Biochemist: The target is an RCK C-terminal domain-containing protein from Actinomycetes: MKSGRRIGVVAHRDGDIDLIVSKLEDPDACAAQVALTTDEAAVLANLLGAPQLVSRLNDDHRDMPGITTRQLPISDDSPYSGRTLGETQMRTRTKVSIVAVMRAGQLSPSPGPDFTFTAGDLLVVVGTPDGLDAAAKILTHG

The starting antibody Fv, numbered sequentially along each chain, is: VH: QVQLQQSGAELMKPGASVKISCKATGYDVAKYQMAWVKQRPGHGLEWIGEIVAEFDLINYNEKFKGKATFTADTSSNTAYMQLSSLTSEDSAVYYCARGGDRDSGMEYWGQGTTLTVSS VL: DIQMTQTTSSLSASLGDRVTISCRASQDINKNLNWYQQKPDGTVKLLIYYASYLLSGVPSRFSGSGSGTDYSLTISNLEQEDIATYFCQQDHSLSDTFGGGTKLEIK

A model of the two together, with the target as the first chain:
């Protein structure tokens, strides 16, 4: 850690995970311990990984004015949880592209129309700001 | 049951404007991409641009900015393309096409509208 | 704009032949590539989307393949109704582009 803190991860056999952060003034002393379920750890992995991917994609699109990259979640109550990428009709309705899916910290690049979403998925999407706003509405409301 | 029916052939003089219609049946014209495509005799297909009226999303091919204007009328379920300041280069067949049900490609095409611009 | 190149503008083949039509993009388009058939009467049909997915109702003798910049359409067991011009099209960018087309004729 640049701050001088230590971060540790303890994986238990039952699937639970503890996230441990040391005190700044004493790296051997625990400042915080957060117990995470397997599902909570998967969401955290997506949150940590997706911004770096978005930043790299935005750098790659520097020469394409009006195009940006966002991350859009599949929530538990999304109409597309359990449905395929093609069923969103995302290109047809908003002209945005889903270029990757982050699931439990793992990247699925260039997903095809048959890729099936699950709750907790973090979609990496590319398009105009207005198109991305429309995409967010579709993923929430259908 | 998605069908696109375009307006009939047009004979126009240079400098005029024309409005080509694309009437949709089987779906709400505002909810899906409607693309417009140009084909001159002996040439390939050329994308003019697209509209998604529900979200006010309009993209033009740079070559057609100022030439083409897209609108949609939800009450008649009809998309329109207006071409202005016509020249002989605008003589072509024009197609409307809707994006596909599987979110890729232009699956549904109109029959084409022939535009002839002559003095 | 992404340039789409179909180097073969015209192709002649016999009934029953297997033909392959090529399409090259000027940059990686991540399989965002579609194939269209235009009959002599002007009718346009989508055949293949996302490089390799066959549209419902399109005969199984049509197939698509490719990735990155290089894509192809294959027609096996060529039939008379396959006389048409075939276009590739990318929808990777906001500004779609078509290839120049490949006219298929039966000897």
């Amino acid at each position: 850690m640049k701050s001088g803190r230590r971060i540790g991860v303890v994986a238990h056999r039952d699937g639970d995970i503890d996230l441990i952060v040391s005190k700044l003034e004493d790296p051997d002393a625990c400042a915080a311990q957060v117990a995470l379920t397997t599902d909570e750890a998967a969401v955290l992995a997506n949150l940590l990984g997706a911004p770096q991917l978005v930043s790299r994609l935005n750098d790659d699109h520097r020469d394409m004015p009006g195009i940006t990259t966002r991350q859009l979640p599949i929530s538990d109550d999304s109409p597309y949880s359990g449905r395929t990428l093609g069923e969103t009709q995302m290109r047809t309705r908003t002209k945005v592209s889903i270029v990757a899916v982050m699931r439990a910290g793992q990247l699925s690049p260039s997903p095809g129309p048959d890729f099936t979403f699950t709750a907790g998925d973090l979609l990496v999407v590319v398009g105009t700001p207005d198109g991305l706003d429309a995409a967010a509405k579709i993923l929430t409301h259908g | 049951q998605v069908q696109l029916q375009q307006s009939g052939a047009e004979l126009m003089k240079p400098g005029a404007s024309v409005k080509i219609s694309c009437k949709a049946t089987g779906y709400d014209v505002a909810k899906y991409q409607m693309a417009w495509v140009k084909q001159r005799p002996g040439h390939g297909l050329e994308w003019i641009g697209e509209i998604v009226a529900e979200f006010d999303l309009i993209n033009y091919n740079e070559k057609f900015k100022g030439k083409a204007t897209f609108t949609a009328d939800t009450s008649s379920n009809t998309a329109y393309m207006q071409l202005s300041s016509l020249t002989s280069e605008d003589s072509a067949v024009y197609y409307c096409a809707r994006g596909g049900d599987r979110d890729s490609g232009m699956e549904y095409w109109g029959q084409g509208t022939t535009l002839t611009v002559s003095s | 704009d992404i340039q789409m190149t179909q180097t073969t503008s015209s192709l002649s083949a016999s009934l029953g032949d297997r033909v392959t039509i090529s399409c090259r993009a000027s940059q990686d388009i991540n399989k965002n590539l579609n194939w269209y058939q235009q009959k002599p009467d002007g009718t346009v049909k989508l055949l293949i989307y996302y490089a390799s997915y066959l549209l419902s109702g399109v005969p199984s003798r049509f197939s698509g393949s490719g990735s990155g910049t290089d894509y192809s359409l294959t027609i096996s067991n060529l039939e008379q109704e396959d006389i048409a011009t075939y276009f590739c099209q990318q929808d990777h960018s906001l500004s779609d582009t078509f290839g120049g087309g490949t006219k298929l004729e039966i000897k």

Structural biologist: Every structure and binding outcome here is a computational prediction, and none comes from an assay.

Biochemist: What does VH p.Gly99Asp do?

Structural biologist: This CDR-H3 glycine only grazes target Thr92. With aspartate, computed binding goes down. The new side chain rests against Thr92 and VH Arg102 gains a salt bridge to target Asp114, but VH Asp103 loses contact with target Gly86 and Met90. The added bulk may unsettle the loop.

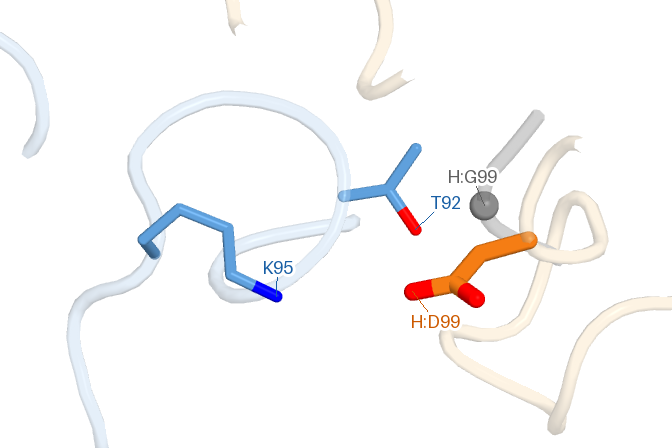
VH p.Gly99Asp near target Thr92 and Lys95, with the old side chain gray, the new one orange and target residues blue. In every panel, a dashed line is a polar contact in that particular model; some don't hold up in repeat predictions, and the text doesn't count them.

Biochemist: And VH p.Asp103His, in the same loop?

Structural biologist: The aspartate lies against target Gly86, Gln89, Met90 and Arg91, hydrogen bonding to the backbone of Met90, Arg91 and Thr92, and also to Thr92's side chain. The variant ranks far worse, and the antibody cannot be placed reliably. A compact carboxylate can accept several hydrogen bonds at once, which an imidazole probably cannot match.

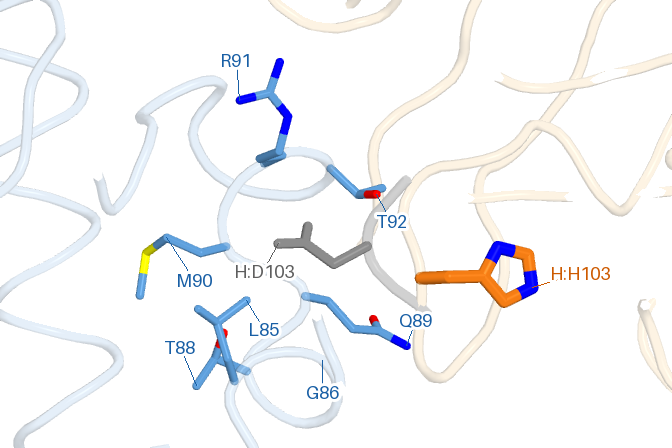
VH p.Asp103His beside the target stretch from Thr88 to Thr92.

Biochemist: What about VH p.Glu50Gly + p.Gly99Leu + p.Asp103Val?

Structural biologist: VH Glu50, in CDR-H2, forms a salt bridge with target Lys95, while VH Gly99 and Asp103 sit as described. The predicted effect is negative. VH Gly50 hardly reaches Lys95, though VH Gln33 now bonds to it. VH Leu99 leans on target Thr92, and VH Val103 makes only a backbone hydrogen bond to that threonine. The lost polar contacts probably matter, but no single edit can be blamed.

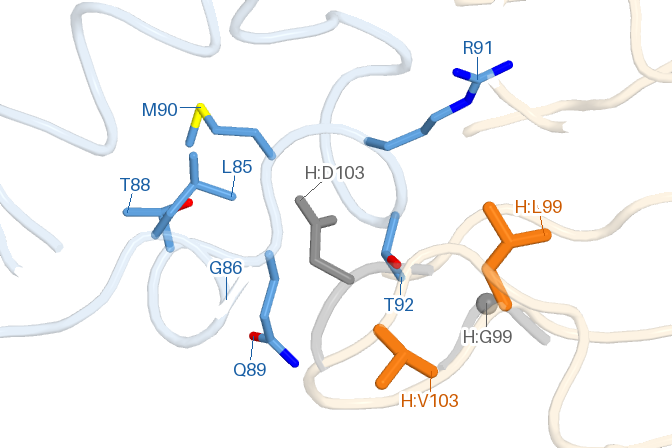
VH p.Asp103Val + p.Gly99Leu with target residues including Gln89, Met90, Arg91 and Thr92.

Biochemist: How does VH p.Asp101Leu fare?

Structural biologist: This CDR-H3 aspartate uses its backbone to hydrogen bond with target Gln89. The variant ranks worse than the parent. The bond is gone, and leucine merely brushes target Gly86 and Gln89. It may shift the loop without finding a hydrophobic surface in return.

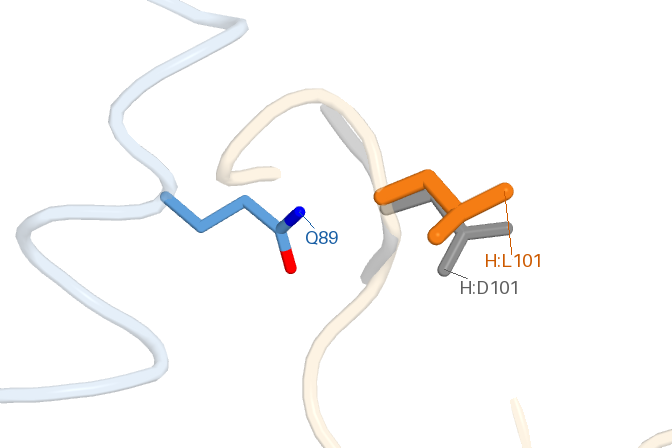
VH p.Asp101Leu beside target Gln89.

Biochemist: And its neighbor, VH p.Gly100Asp?

Structural biologist: The glycine's backbone hydrogen bonds to target Thr92. Computed binding goes down sharply, and no dependable complex emerges. There may be no room for a side chain, or the loop may need a backbone shape that glycine adopts most easily.

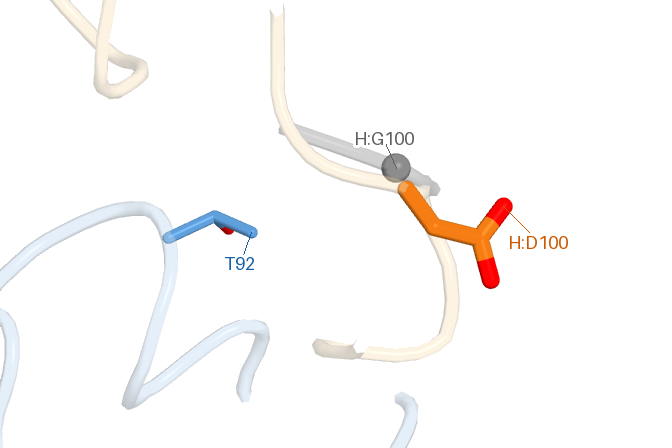
VH p.Gly100Asp beside target Thr92.

Biochemist: What happens with VH p.Arg102Lys?

Structural biologist: The arginine, also in CDR-H3, makes only glancing contact with target Gly86. The predicted effect is neutral, so the parent stays. Lysine skims target Gly86 and Pro113, which suggests that either long, positive side chain serves at this loosely engaged position.

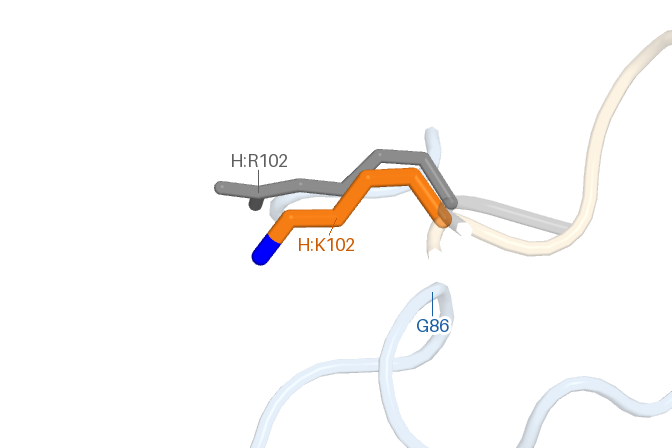
VH p.Arg102Lys near target Gly86.

Biochemist: How about VH p.Gly100Leu?

Structural biologist: This replaces the same glycine whose backbone bonds to target Thr92. The predicted effect is strongly negative, with no trustworthy placement on the target. Since a charged and a hydrophobic replacement both fare badly, space or backbone geometry is a likelier cause than charge.

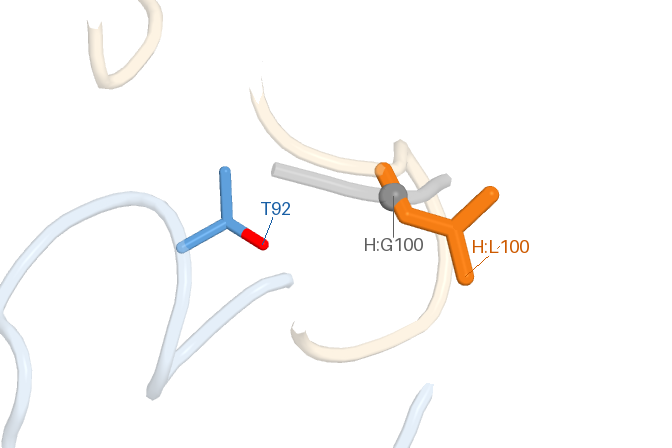
VH p.Gly100Leu beside target Thr92.

Biochemist: What does VH p.Gly105Asp do?

Structural biologist: This CDR-H3 glycine has no consistent contact with the target. Computed binding goes up, and the variant becomes the parent. Aspartate just reaches target Thr92, while VH Tyr32 loses its contact with that threonine and VH Gly100 its hydrogen bond. The contacts do not explain the gain, though replacing a flexible glycine might steady the loop.

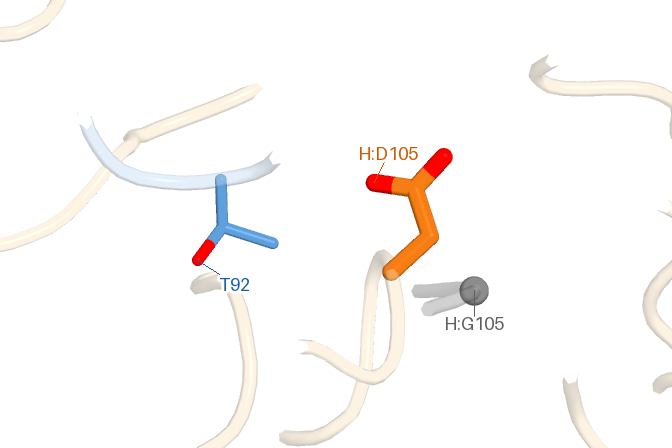
VH p.Gly105Asp near target Thr92.

Biochemist: How does VH p.Asp103His behave on this parent?

Structural biologist: The aspartate still holds its hydrogen bonds to target Met90, Arg91 and Thr92. The variant ranks worse, though by less than this edit did before. Histidine gives up those bonds and lies against target Pro113 instead. VH Gly100 regains its bond to Thr92, apparently too little to compensate.

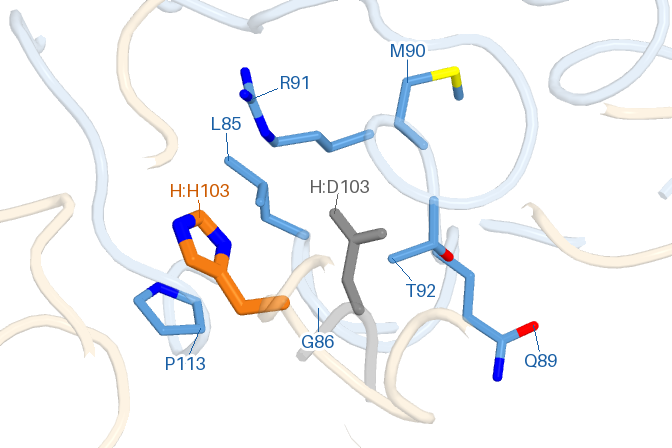
VH p.Asp103His with target residues including Met90, Arg91, Thr92 and Pro113.

Biochemist: And VH p.Gly99Ser + p.Asp103Thr together with VL p.Tyr50Arg?

Structural biologist: VH Gly99 grazes target Thr92, VH Asp103 makes its cluster of bonds, and VL Tyr50, in CDR-L2, covers target Gly112 and Pro113. Computed binding goes down steeply, leaving the complex too uncertain to read. Losing the aspartate is a plausible cause, as is losing an aromatic ring against proline, but the edits cannot be separated.

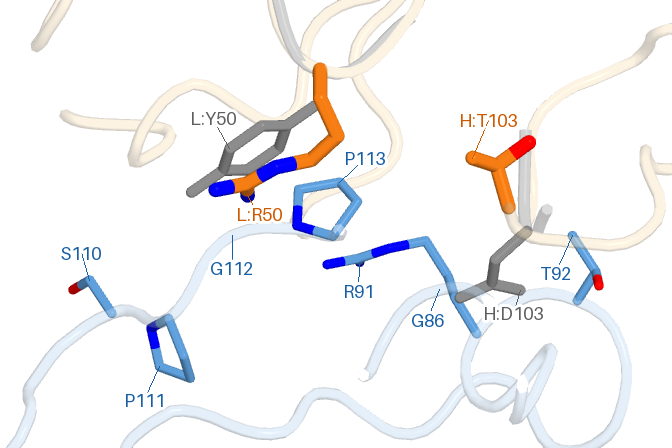
VH p.Asp103Thr and VL p.Tyr50Arg, overlaid on the parent's pose, with target residues including Arg91, Thr92, Gly112 and Pro113.

Biochemist: What about VH p.Asp103Leu alone?

Structural biologist: Here the only loss is the aspartate bonded to target Met90, Arg91 and Thr92. The variant ranks far worse and has no convincing docked position. Leucine branches much like aspartate but its side chain cannot hydrogen bond, so this site seems to need polar chemistry as well as shape.

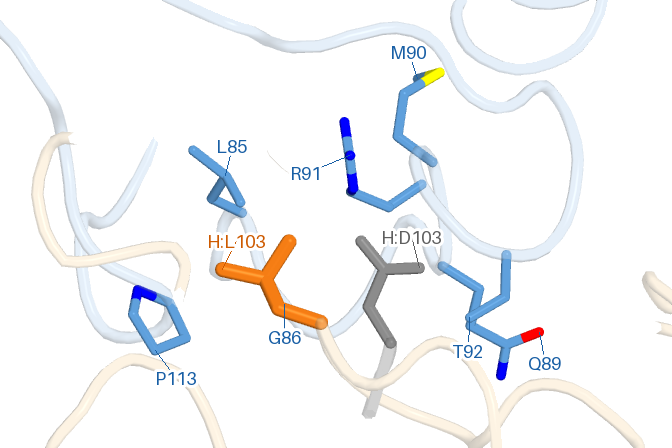
VH p.Asp103Leu with target residues including Gln89, Met90, Arg91 and Thr92.

Biochemist: How does VH p.Asn59His turn out?

Structural biologist: This CDR-H2 asparagine has only a faint contact with target Lys95. The predicted effect is positive, and the edit is carried forward. Histidine settles against the lysine, probably because its ring offers a broader surface to that long side chain.

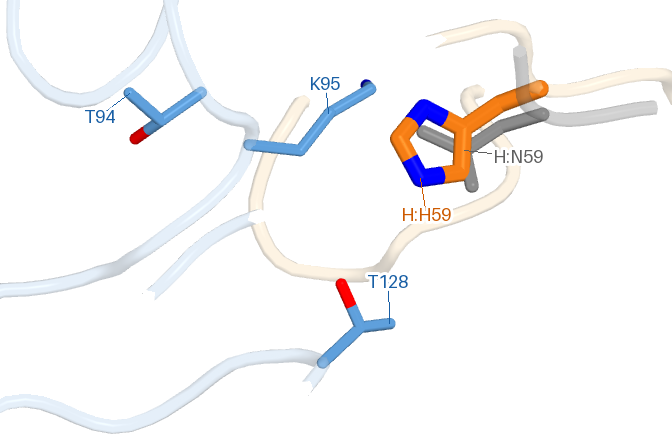
VH p.Asn59His near target Thr94, Lys95 and Thr128.

Biochemist: What does VL p.Asp96Thr do?

Structural biologist: This CDR-L3 aspartate forms a salt bridge with target Lys95. Computed binding goes down by a wide margin. Threonine has no lasting target contact, and VH Phe55 and VL Asn32 lose their packing against target Lys137 and Arg91, respectively. A lysine enclosed between the two chains probably needs this countercharge.

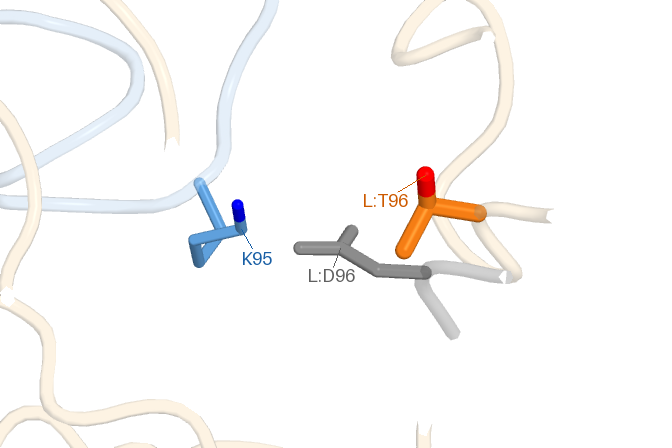
VL p.Asp96Thr beside target Lys95.

Biochemist: And VH p.Glu50His?

Structural biologist: The glutamate lies along target Lys95 and supplies its other salt bridge. The predicted effect is strongly negative. Histidine still touches the lysine, but the bridge disappears and VH His59 loses its contact there. Both the lost charge and crowding by a rigid ring could contribute.

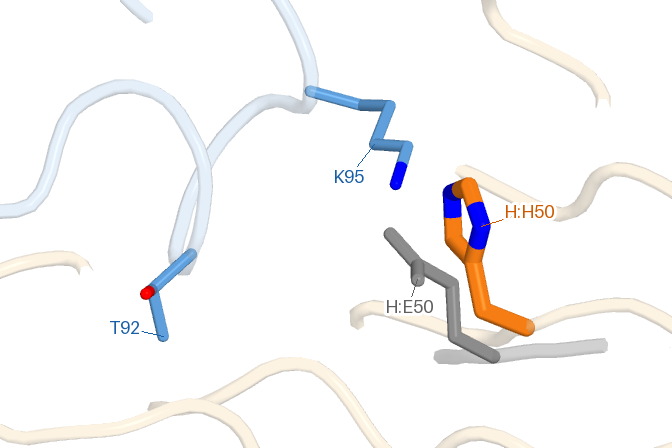
VH p.Glu50His near target Thr92 and Lys95.

Biochemist: What about VH p.Lys31Glu + p.Glu50Gln together with VL p.Ser93Gly?

Structural biologist: VH Lys31, in CDR-H1, sits at the edge of target Arg93, and VH Glu50 bridges to target Lys95, which VL Ser93 in CDR-L3 only brushes. The variant ranks better and becomes the parent. VH Gln50 stays against Lys95 and hydrogen bonds to the backbone of target Thr92. VL Gly93 makes a backbone hydrogen bond to Lys95. VH Glu31 hardly contacts Arg93 but may ease repulsion between like charges. No edit can be credited alone, yet the salt bridge from VH position 50 is evidently dispensable in this combination, so histidine's problem may have been partly its shape.

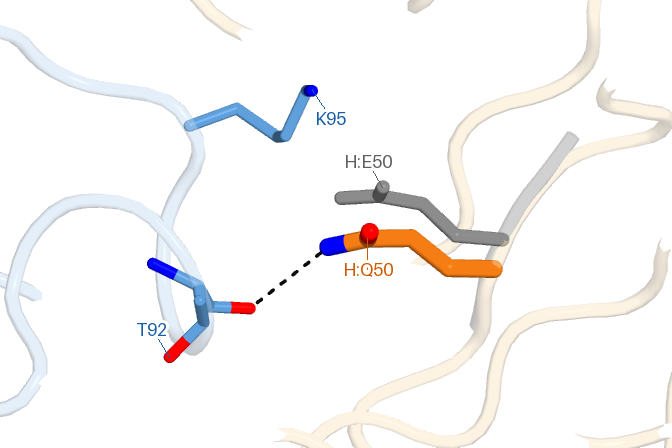
VH p.Glu50Gln near target Thr92 and Lys95.

Biochemist: How does VL p.Asn32Tyr fare?

Structural biologist: This CDR-L1 asparagine both touches and hydrogen bonds to target Arg91. Computed binding is essentially unchanged, and the parent is kept. Tyrosine retains the contact without the bond, while VL Leu94 gains a backbone hydrogen bond to target Lys95 and VL Asp91 loses its packing against Arg91. The gains and losses may roughly cancel.

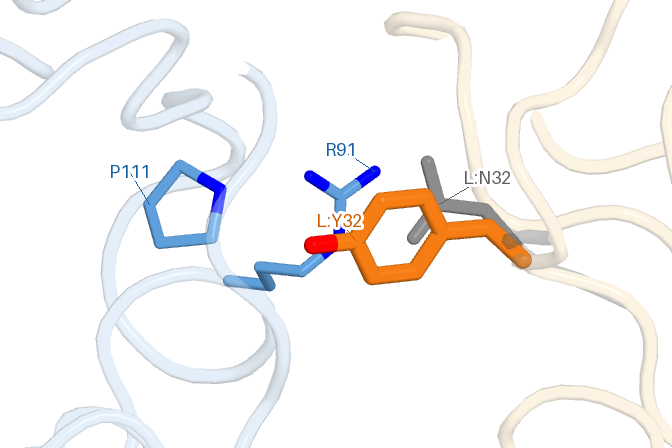
VL p.Asn32Tyr near target Arg91 and Pro111.

Biochemist: Which design comes out best overall?

Structural biologist: The one carrying VH p.Lys31Glu + p.Glu50Gln + p.Asn59His + p.Gly105Asp and VL p.Ser93Gly. It ranks far better than the start, and its interface is predicted with confidence.

Its sequence is: VH: QVQLQQSGAELMKPGASVKISCKATGYDVAEYQMAWVKQRPGHGLEWIGQIVAEFDLIHYNEKFKGKATFTADTSSNTAYMQLSSLTSEDSAVYYCARGGDRDSDMEYWGQGTTLTVSS VL: DIQMTQTTSSLSASLGDRVTISCRASQDINKNLNWYQQKPDGTVKLLIYYASYLLSGVPSRFSGSGSGTDYSLTISNLEQEDIATYFCQQDHGLSDTFGGGTKLEIK

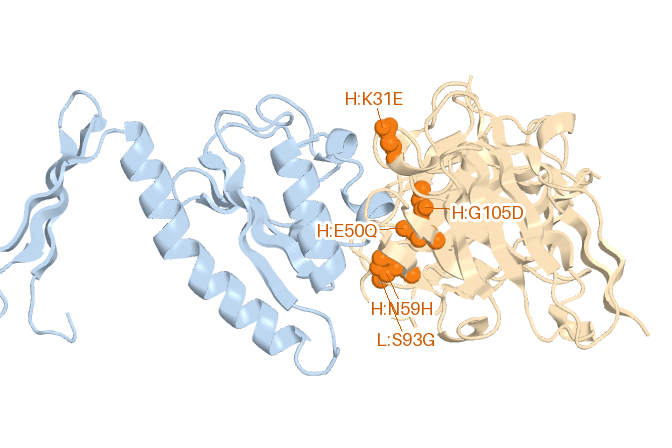
The whole final complex, with the target pale blue, the binder pale orange and side chains that differ from the start as orange spheres.

Biochemist: So what does this target want from a binder?

Structural biologist: The predictions favor two polar anchors. One is VH Asp103, hydrogen bonded to the target backbone from Met90 to Thr92; every variant that replaces it ranks worse. The other is VL Asp96, whose negative charge pairs with target Lys95. Around that lysine, the best design places a ring at VH His59, a flexible polar side chain at VH Gln50 and a backbone bond from VL Gly93, although the last two are only assessed as part of a combination.

Around the anchors, VH Glu54 pairs with target Arg93, VH Phe55 covers target Ala134, Lys137 and Ile138, VH Leu57 meets target Thr94, Asp130 and Gly131, and VL Tyr50 and Tyr53 flank target Pro113. These acidic, hydrophobic and aromatic side chains suit their modelled surroundings, but none is varied on its own.

In CDR-H3, the predictions favor glycine at VH 99 and especially 100, and aspartate at VH 101 and 105. Lysine at VH 102 and tyrosine at VL 32 are tolerated without gain. They argue against adding a side chain at VH 100, putting histidine at VH 50, or giving up either anchoring aspartate.